Substitutions in a minibinder against bacterial flavin reductase

The target was a bacterial flavin reductase, with the sequence: MGRFATGVTVVTSRHRGHDVALTVASMTSVSLDPLLLMVSLHDEARVLEGIEAGEPWGVSVLPASHRGLATWLGEPGRPLHNQLARVSHRRGEVVDVALIDDALAAFECRTFAVHPGGDHAVVLGEVVAVHASPTDAPALVHYRGALGELR

The starting minibinder had the sequence: RLFTFETRSGHRLIFRVEDPDPEEIRFVDEALEEFRRSGVESAREAFLLMQGLAAALRARRRQ

Computed backbone of the complex, before any changes:
Amino acid sequence: MGRFATGVTVVTSRHRGHDVALTVASMTSVSLDPLLLMVSLHDEARVLEGIEAGEPWGVSVLPASHRGLATWLGEPGRPLHNQLARVSHRRGEVVDVALIDDALAAFECRTFAVHPGGDHAVVLGEVVAVHASPTDAPALVHYRGALGELR
Amino acid sequence: RLFTFETRSGHRLIFRVEDPDPEEIRFVDEALEEFRRSGVESAREAFLLMQGLAAALRARRRQ
Repeated sequence: MGRFATGVTVVTSRHRGHDVALTVASMTSVSLDPLLLMVSLHDEARVLEGIEAGEPWGVSVLPASHRGLATWLGEPGRPLHNQLARVSHRRGEVVDVALIDDALAAFECRTFAVHPGGDHAVVLGEVVAVHASPTDAPALVHYRGALGELR
Repeated sequence: RLFTFETRSGHRLIFRVEDPDPEEIRFVDEALEEFRRSGVESAREAFLLMQGLAAALRARRRQ
């Protein structure tokens, strides 16, 4: 899978009153009617706990400038609270989730379905809001285990 | 400034422009009004139109 270049996202949700976040390279489009995307999340991910508890969630597509926060939000063992303390973000317009500032695009989601996928869950999200901007910032890309950029 | 558009299917599209001047505000408002008038139904069509709007605004800001 390392030879398959991907964009990089941050998935956000709420868990026990705290914003939780995880760097995810597994996001893809699923359907245009209804408008669905999916992410693959490890069974033990805290964002998955919130999603399974019925919390809404967000997906922020990262520019190359966000390599540092992508690395940090992908690290295991992060504390439950204050995960976004050093990460510039705003609240969603439709659901109460964090969206990463300066993202290339962002999506606010409610869970459409969750399917088992071995040690991961395949989470389908119904997109209730799409965030766009006129940015032309280069994308953050994951390739062969490294983070790079695409102009 | 946030600009919003809702498709006939009920999808909300949010277009964020940092520090827009009055001409940029009018440009985006007029574009979104045309999207509404044309009866955009699908999220796919709306997304493509928003990408075009974003590109047009980028071109204006580079001048």

All structures and effects on binding are a prediction model's estimates, presumably reasonable but not measured.

The binder substitution H11Q was predicted to boost binding. On strand 2, H11 had only grazed target L35 and V127, whereas glutamine rested against L35, perhaps because its flexible side chain fitted more easily than a rigid ring. This mutant became the current lead.

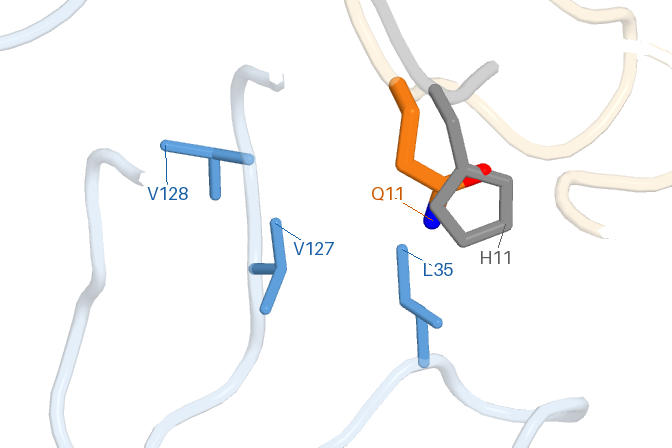
H11Q near target L35, V127 and V128, with the old side chain in gray, the new one in orange and target residues in blue. In every panel, a dashed line is a polar contact in that particular model; the text goes by what most predictions agree on, which may be fewer bonds.

L13I, also on strand 2, left predicted binding essentially unchanged. Both isomers lay against target V130, so moving the side-chain branch apparently offered nothing, and leucine was retained.

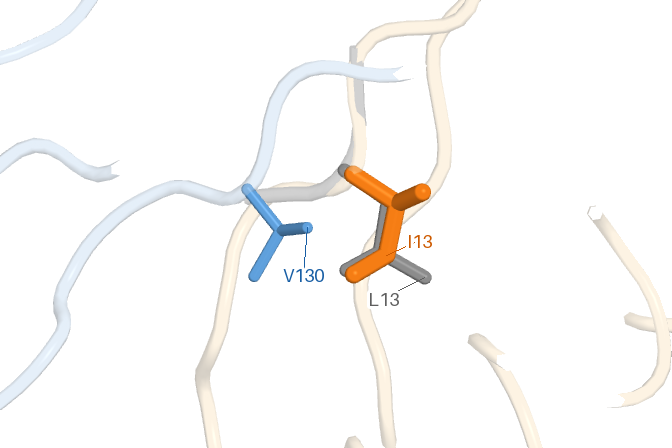
L13I beside target V130.

Together, I14V, M50A and L57Q were predicted to diminish binding sharply. In the current lead, I14 on strand 2 contacted target E93 and H131, while on helix 2, L57 met target P134 and M50 had no stable partner. The mutant could not be placed reliably on the target and was discarded, with no single substitution identifiable as the cause.

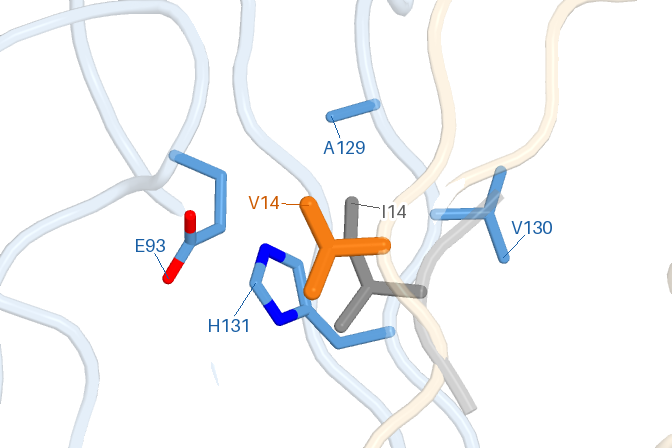
I14V, overlaid on the current lead's pose, with target E93, A129, V130 and H131.

The combination of F15H, R44H and M50I also greatly diminished predicted binding. Binder F15 had covered target A132, S133 and P134, and binder R44 had touched target L32, but the mutant had no dependable bound arrangement. A more polar ring at position 15 may have weakened nonpolar packing, although that substitution was not tested alone.

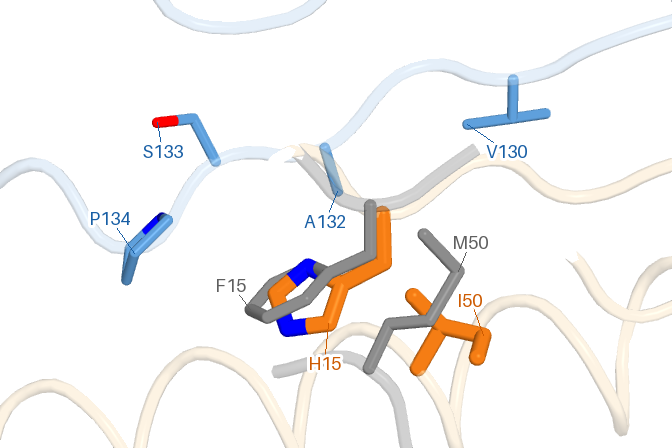
F15H and M50I with target V130, A132, S133 and P134.

E18L, in a binder loop, was predicted to diminish binding. The glutamate had brushed target R90, whereas leucine found no steady partner; target P134 gained binder V17 as a neighbor but lost binder A54. Removing a negative charge near R90, which also lay close to the positively charged binder R16, may have been unfavorable.

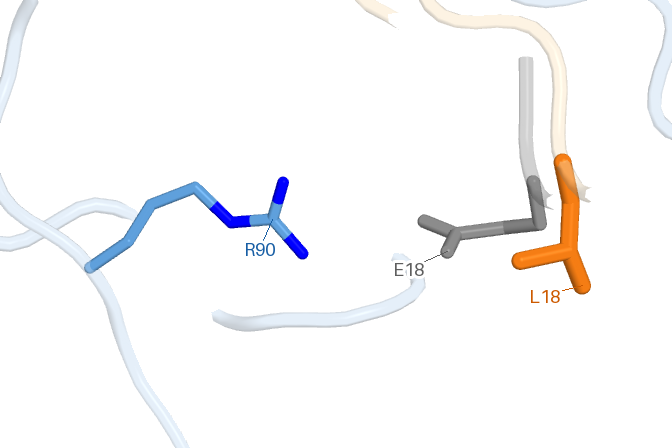
E18L near target R90.

With A43M, on helix 2, predicted binding fell. Methionine kept alanine's contact with target L35 and also reached target V130. The added contact did not explain the loss, although a longer side chain might have hindered the seating of the helix.

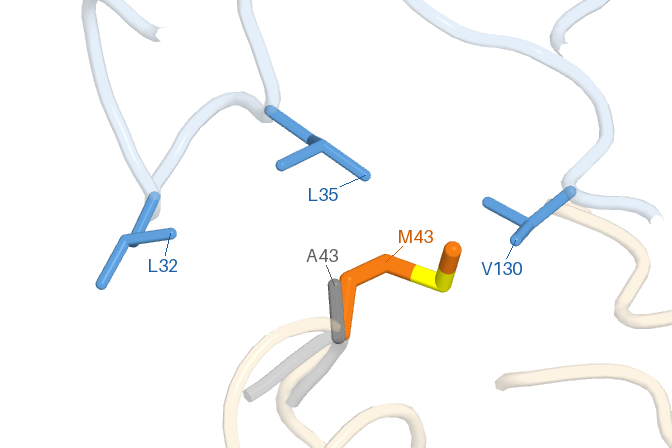
A43M with target L32, L35 and V130.

I14T was predicted to diminish binding severely. Isoleucine had leaned on target E93 and H131 while its backbone hydrogen-bonded to target V130 and A132, pairing strand 2 with a target strand. The mutant yielded no trustworthy placement. Threonine retains the β-branch that suits strands, so its polar hydroxyl was a plausible cause.

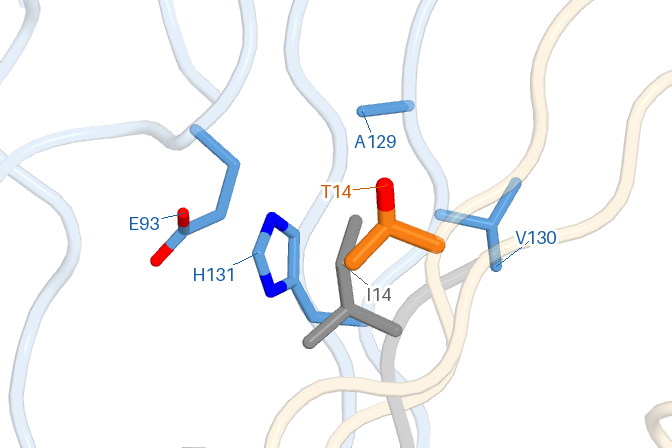
I14T with target E93, A129, V130 and H131.

A mutant carrying Q11H, I14V and L57F showed diminished binding in the prediction. The restored histidine gave up target L35 and only skimmed target V127 and V128, while V14 and F57 preserved their predecessors' contacts. Elsewhere, binder R12 reached target A129, binder V17 replaced A54 against target P134, and binder E18 approached the like-charged target D102. Reversing H11Q probably contributed, but the effects could not be separated.

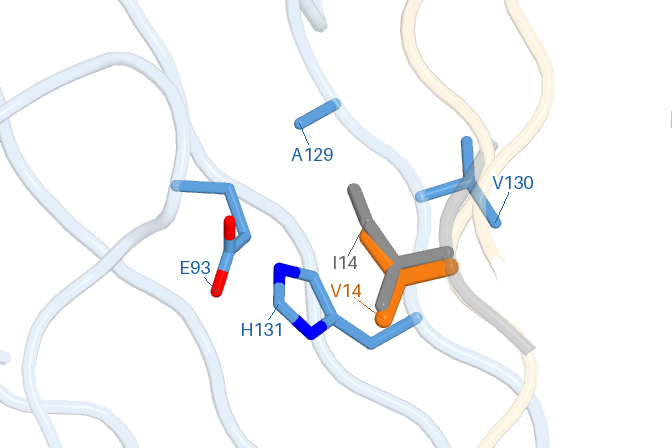
I14V, made alongside Q11H and L57F, with target E93, A129, V130 and H131.

R12W made no appreciable difference to predicted binding and was not kept. Tryptophan added a contact with target A129 while retaining arginine's contact with target V94 and its backbone hydrogen bonds to target V128 and V130. This strand 2 position seemed to depend more on its backbone than on side-chain identity.

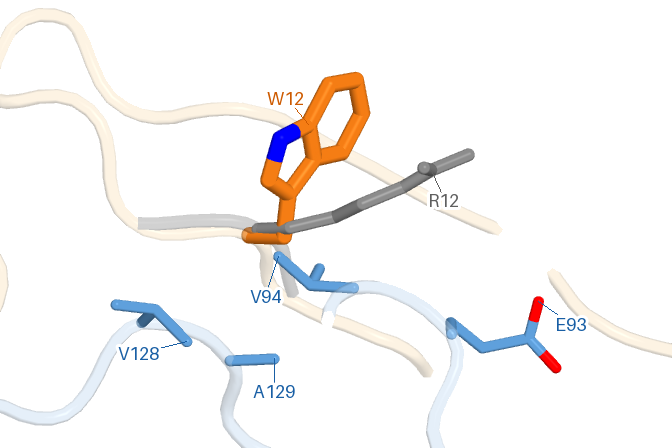
R12W with target E93, V94, V128 and A129.

Predicted binding was diminished by M50F. Methionine had made no persistent contact with the target, and phenylalanine reached only the edge of target A132. The contacts offered no clear explanation, though a rigid ring may be harder to accommodate on this face of helix 2.

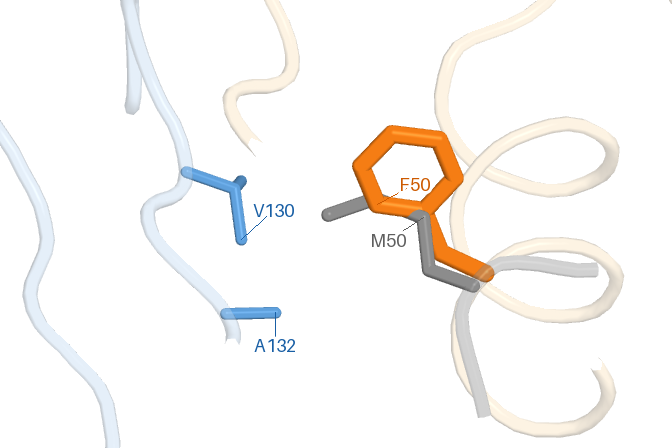
M50F near target V130 and A132.

A43L was likewise predicted to diminish binding. Leucine met target L35 as alanine had, but binder A54, farther along the helix, lost target P134. As with methionine, extra bulk may have shifted helix 2. The current lead still carried only H11Q.

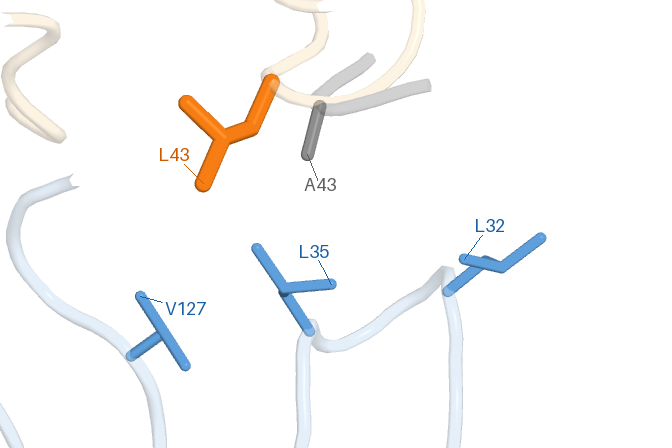
A43L with target L32, L35 and V127.

L2K, on strand 1, was predicted to boost binding greatly. Leucine had presented a nonpolar side chain to the acidic target E93; lysine maintained that contact and added a salt bridge. Binder R16 also formed a salt bridge with E93, and binder Q11 settled against target V128. Better charge complementarity was the likely reason for the gain, and the mutant became the current lead.

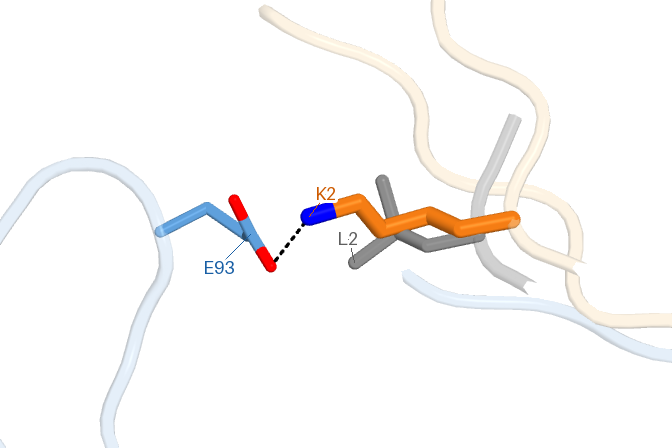
L2K beside target E93.

L13A boosted predicted binding. Alanine scarcely reached target V130, against which leucine had rested, and binder Q11 lost target L35. On helix 2, however, F47 gained contacts with target A105 and F107, and M50 with target V130. Unlike the equally bulky isoleucine tested earlier, alanine may have left room for the helix to approach this hydrophobic surface. The substitution was carried forward.

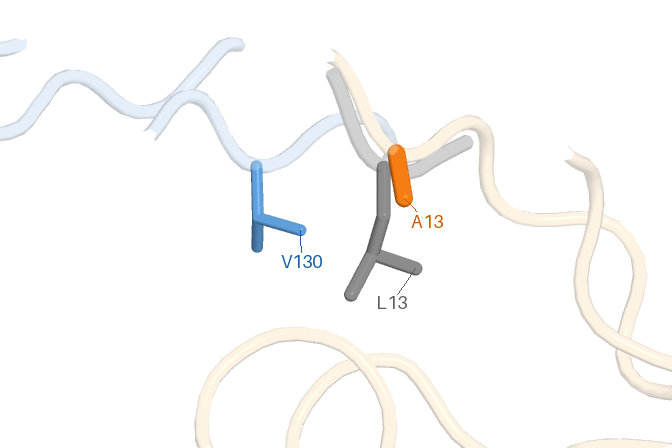
L13A beside target V130.

Introduced alone, I14V had a neutral predicted effect and was not adopted. Valine reproduced the side-chain contacts with target E93 and H131 and the backbone hydrogen bonds to target V130 and A132. This suggested that the earlier mutants containing I14V had suffered from their other substitutions or from the combination, although the background had since changed.

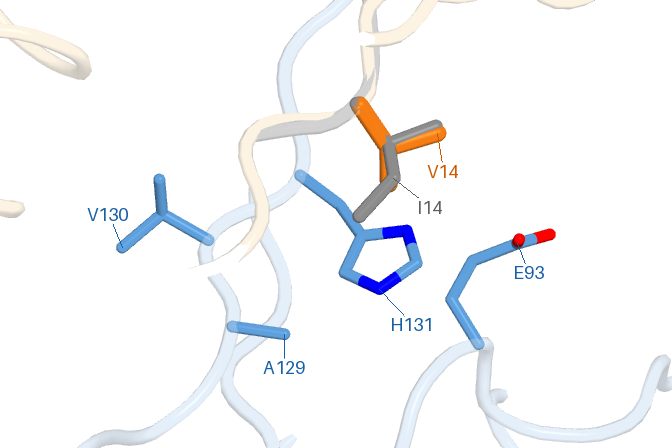
I14V alone, with target E93, A129, V130 and H131.

When A43L was repeated in the current lead, it was predicted to diminish binding drastically. Position 43 left target L35 and instead lay along target V127, V128, A129 and V130. Binder Q11 lost its contact with V128, binder R12 its backbone hydrogen bond to the same residue, and binder M50 its contact with V130. The leucine appeared to crowd the paired strands, displacing interactions more useful than those it made.

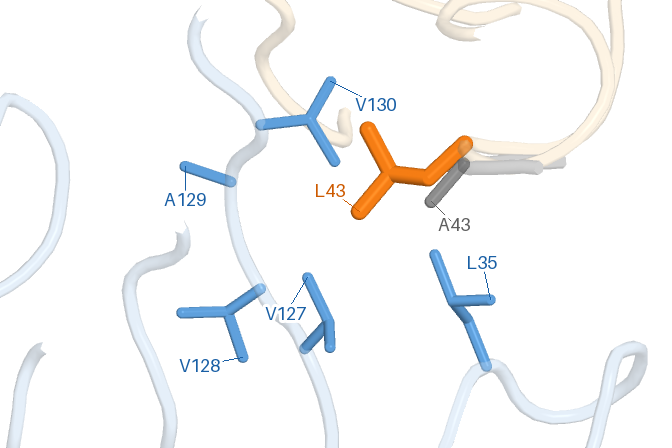
A43L with target L35, V127, V128, A129 and V130.

The joint substitution of I14V, S42N and R44A was predicted to boost binding. V14 preserved the contacts of isoleucine. In a binder loop, N42 lightly touched target L32 and D33, where serine had lacked a stable partner. A44 stayed against L32 despite losing arginine's length and charge, and binder R12 gained target A129. Since I14V alone had been neutral, S42N, R44A or the combination probably accounted for the gain. All three entered the current lead.

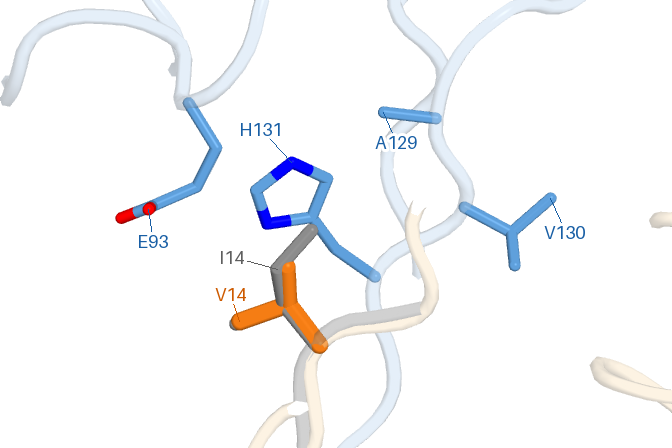
I14V, made alongside S42N and R44A, with target E93, A129, V130 and H131.

V14Y diminished predicted binding and was rejected. Tyrosine retained valine's contacts and reached target A129, which binder R12 lost. Binder R16 also gained a hydrogen bond to target H131, and binder A44 a contact with target L35. These gains left the decline unexplained, although a compact, β-branched hydrophobic residue may suit this strand better than a large ring.

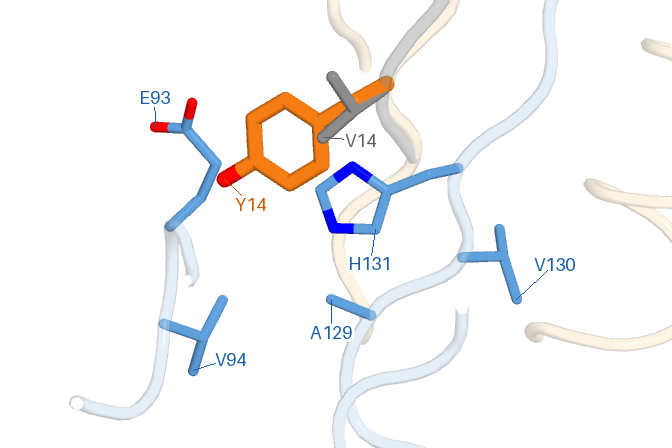
V14Y with target E93, V94, A129, V130 and H131.

The best design overall carried L2K, H11Q, L13A, I14V, S42N and R44A. Its interface was modelled with confidence, and it was predicted to bind far better than the starting design. Its sequence was: RKFTFETRSGQRAVFRVEDPDPEEIRFVDEALEEFRRSGVENAAEAFLLMQGLAAALRARRRQ

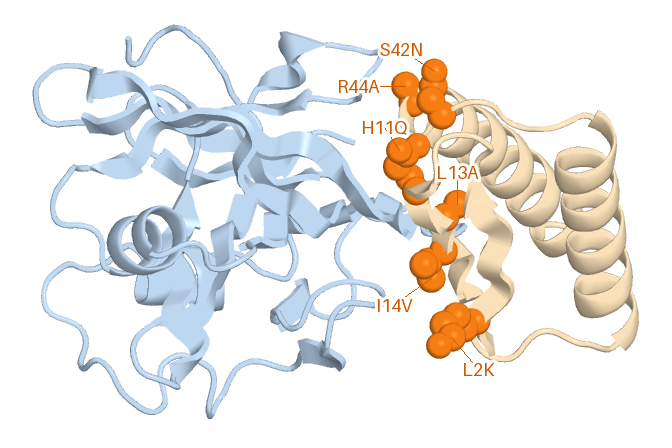
The final complex, with the target in pale blue, the binder in pale orange and side chains that differ from the start as orange spheres.

Overall, the predictions favored a binder whose positions 12, 14 and 16 paired through backbone hydrogen bonds with target V128, V130 and A132. Position 14 was best served by valine or isoleucine, whereas position 12 accepted arginine or tryptophan. Glutamine was preferred to histidine at position 11. Positive charge was favored beside target E93, supplied by binder K2 and R16. Nonpolar contacts completed the interface: binder F47 and M50 covered the target patch of A105, F107, V130 and A132, and binder F15, V17, A54 and L57 gathered around target P134.

Alanine was favored at binder positions 13 and 43, apparently because it let helix 2 sit close to the target, and it sufficed at position 44 against target L32. The predictions argued against threonine or tyrosine at binder position 14, leucine in place of E18, phenylalanine at position 50, and leucine or methionine at position 43, even where the larger side chain touched more of the target.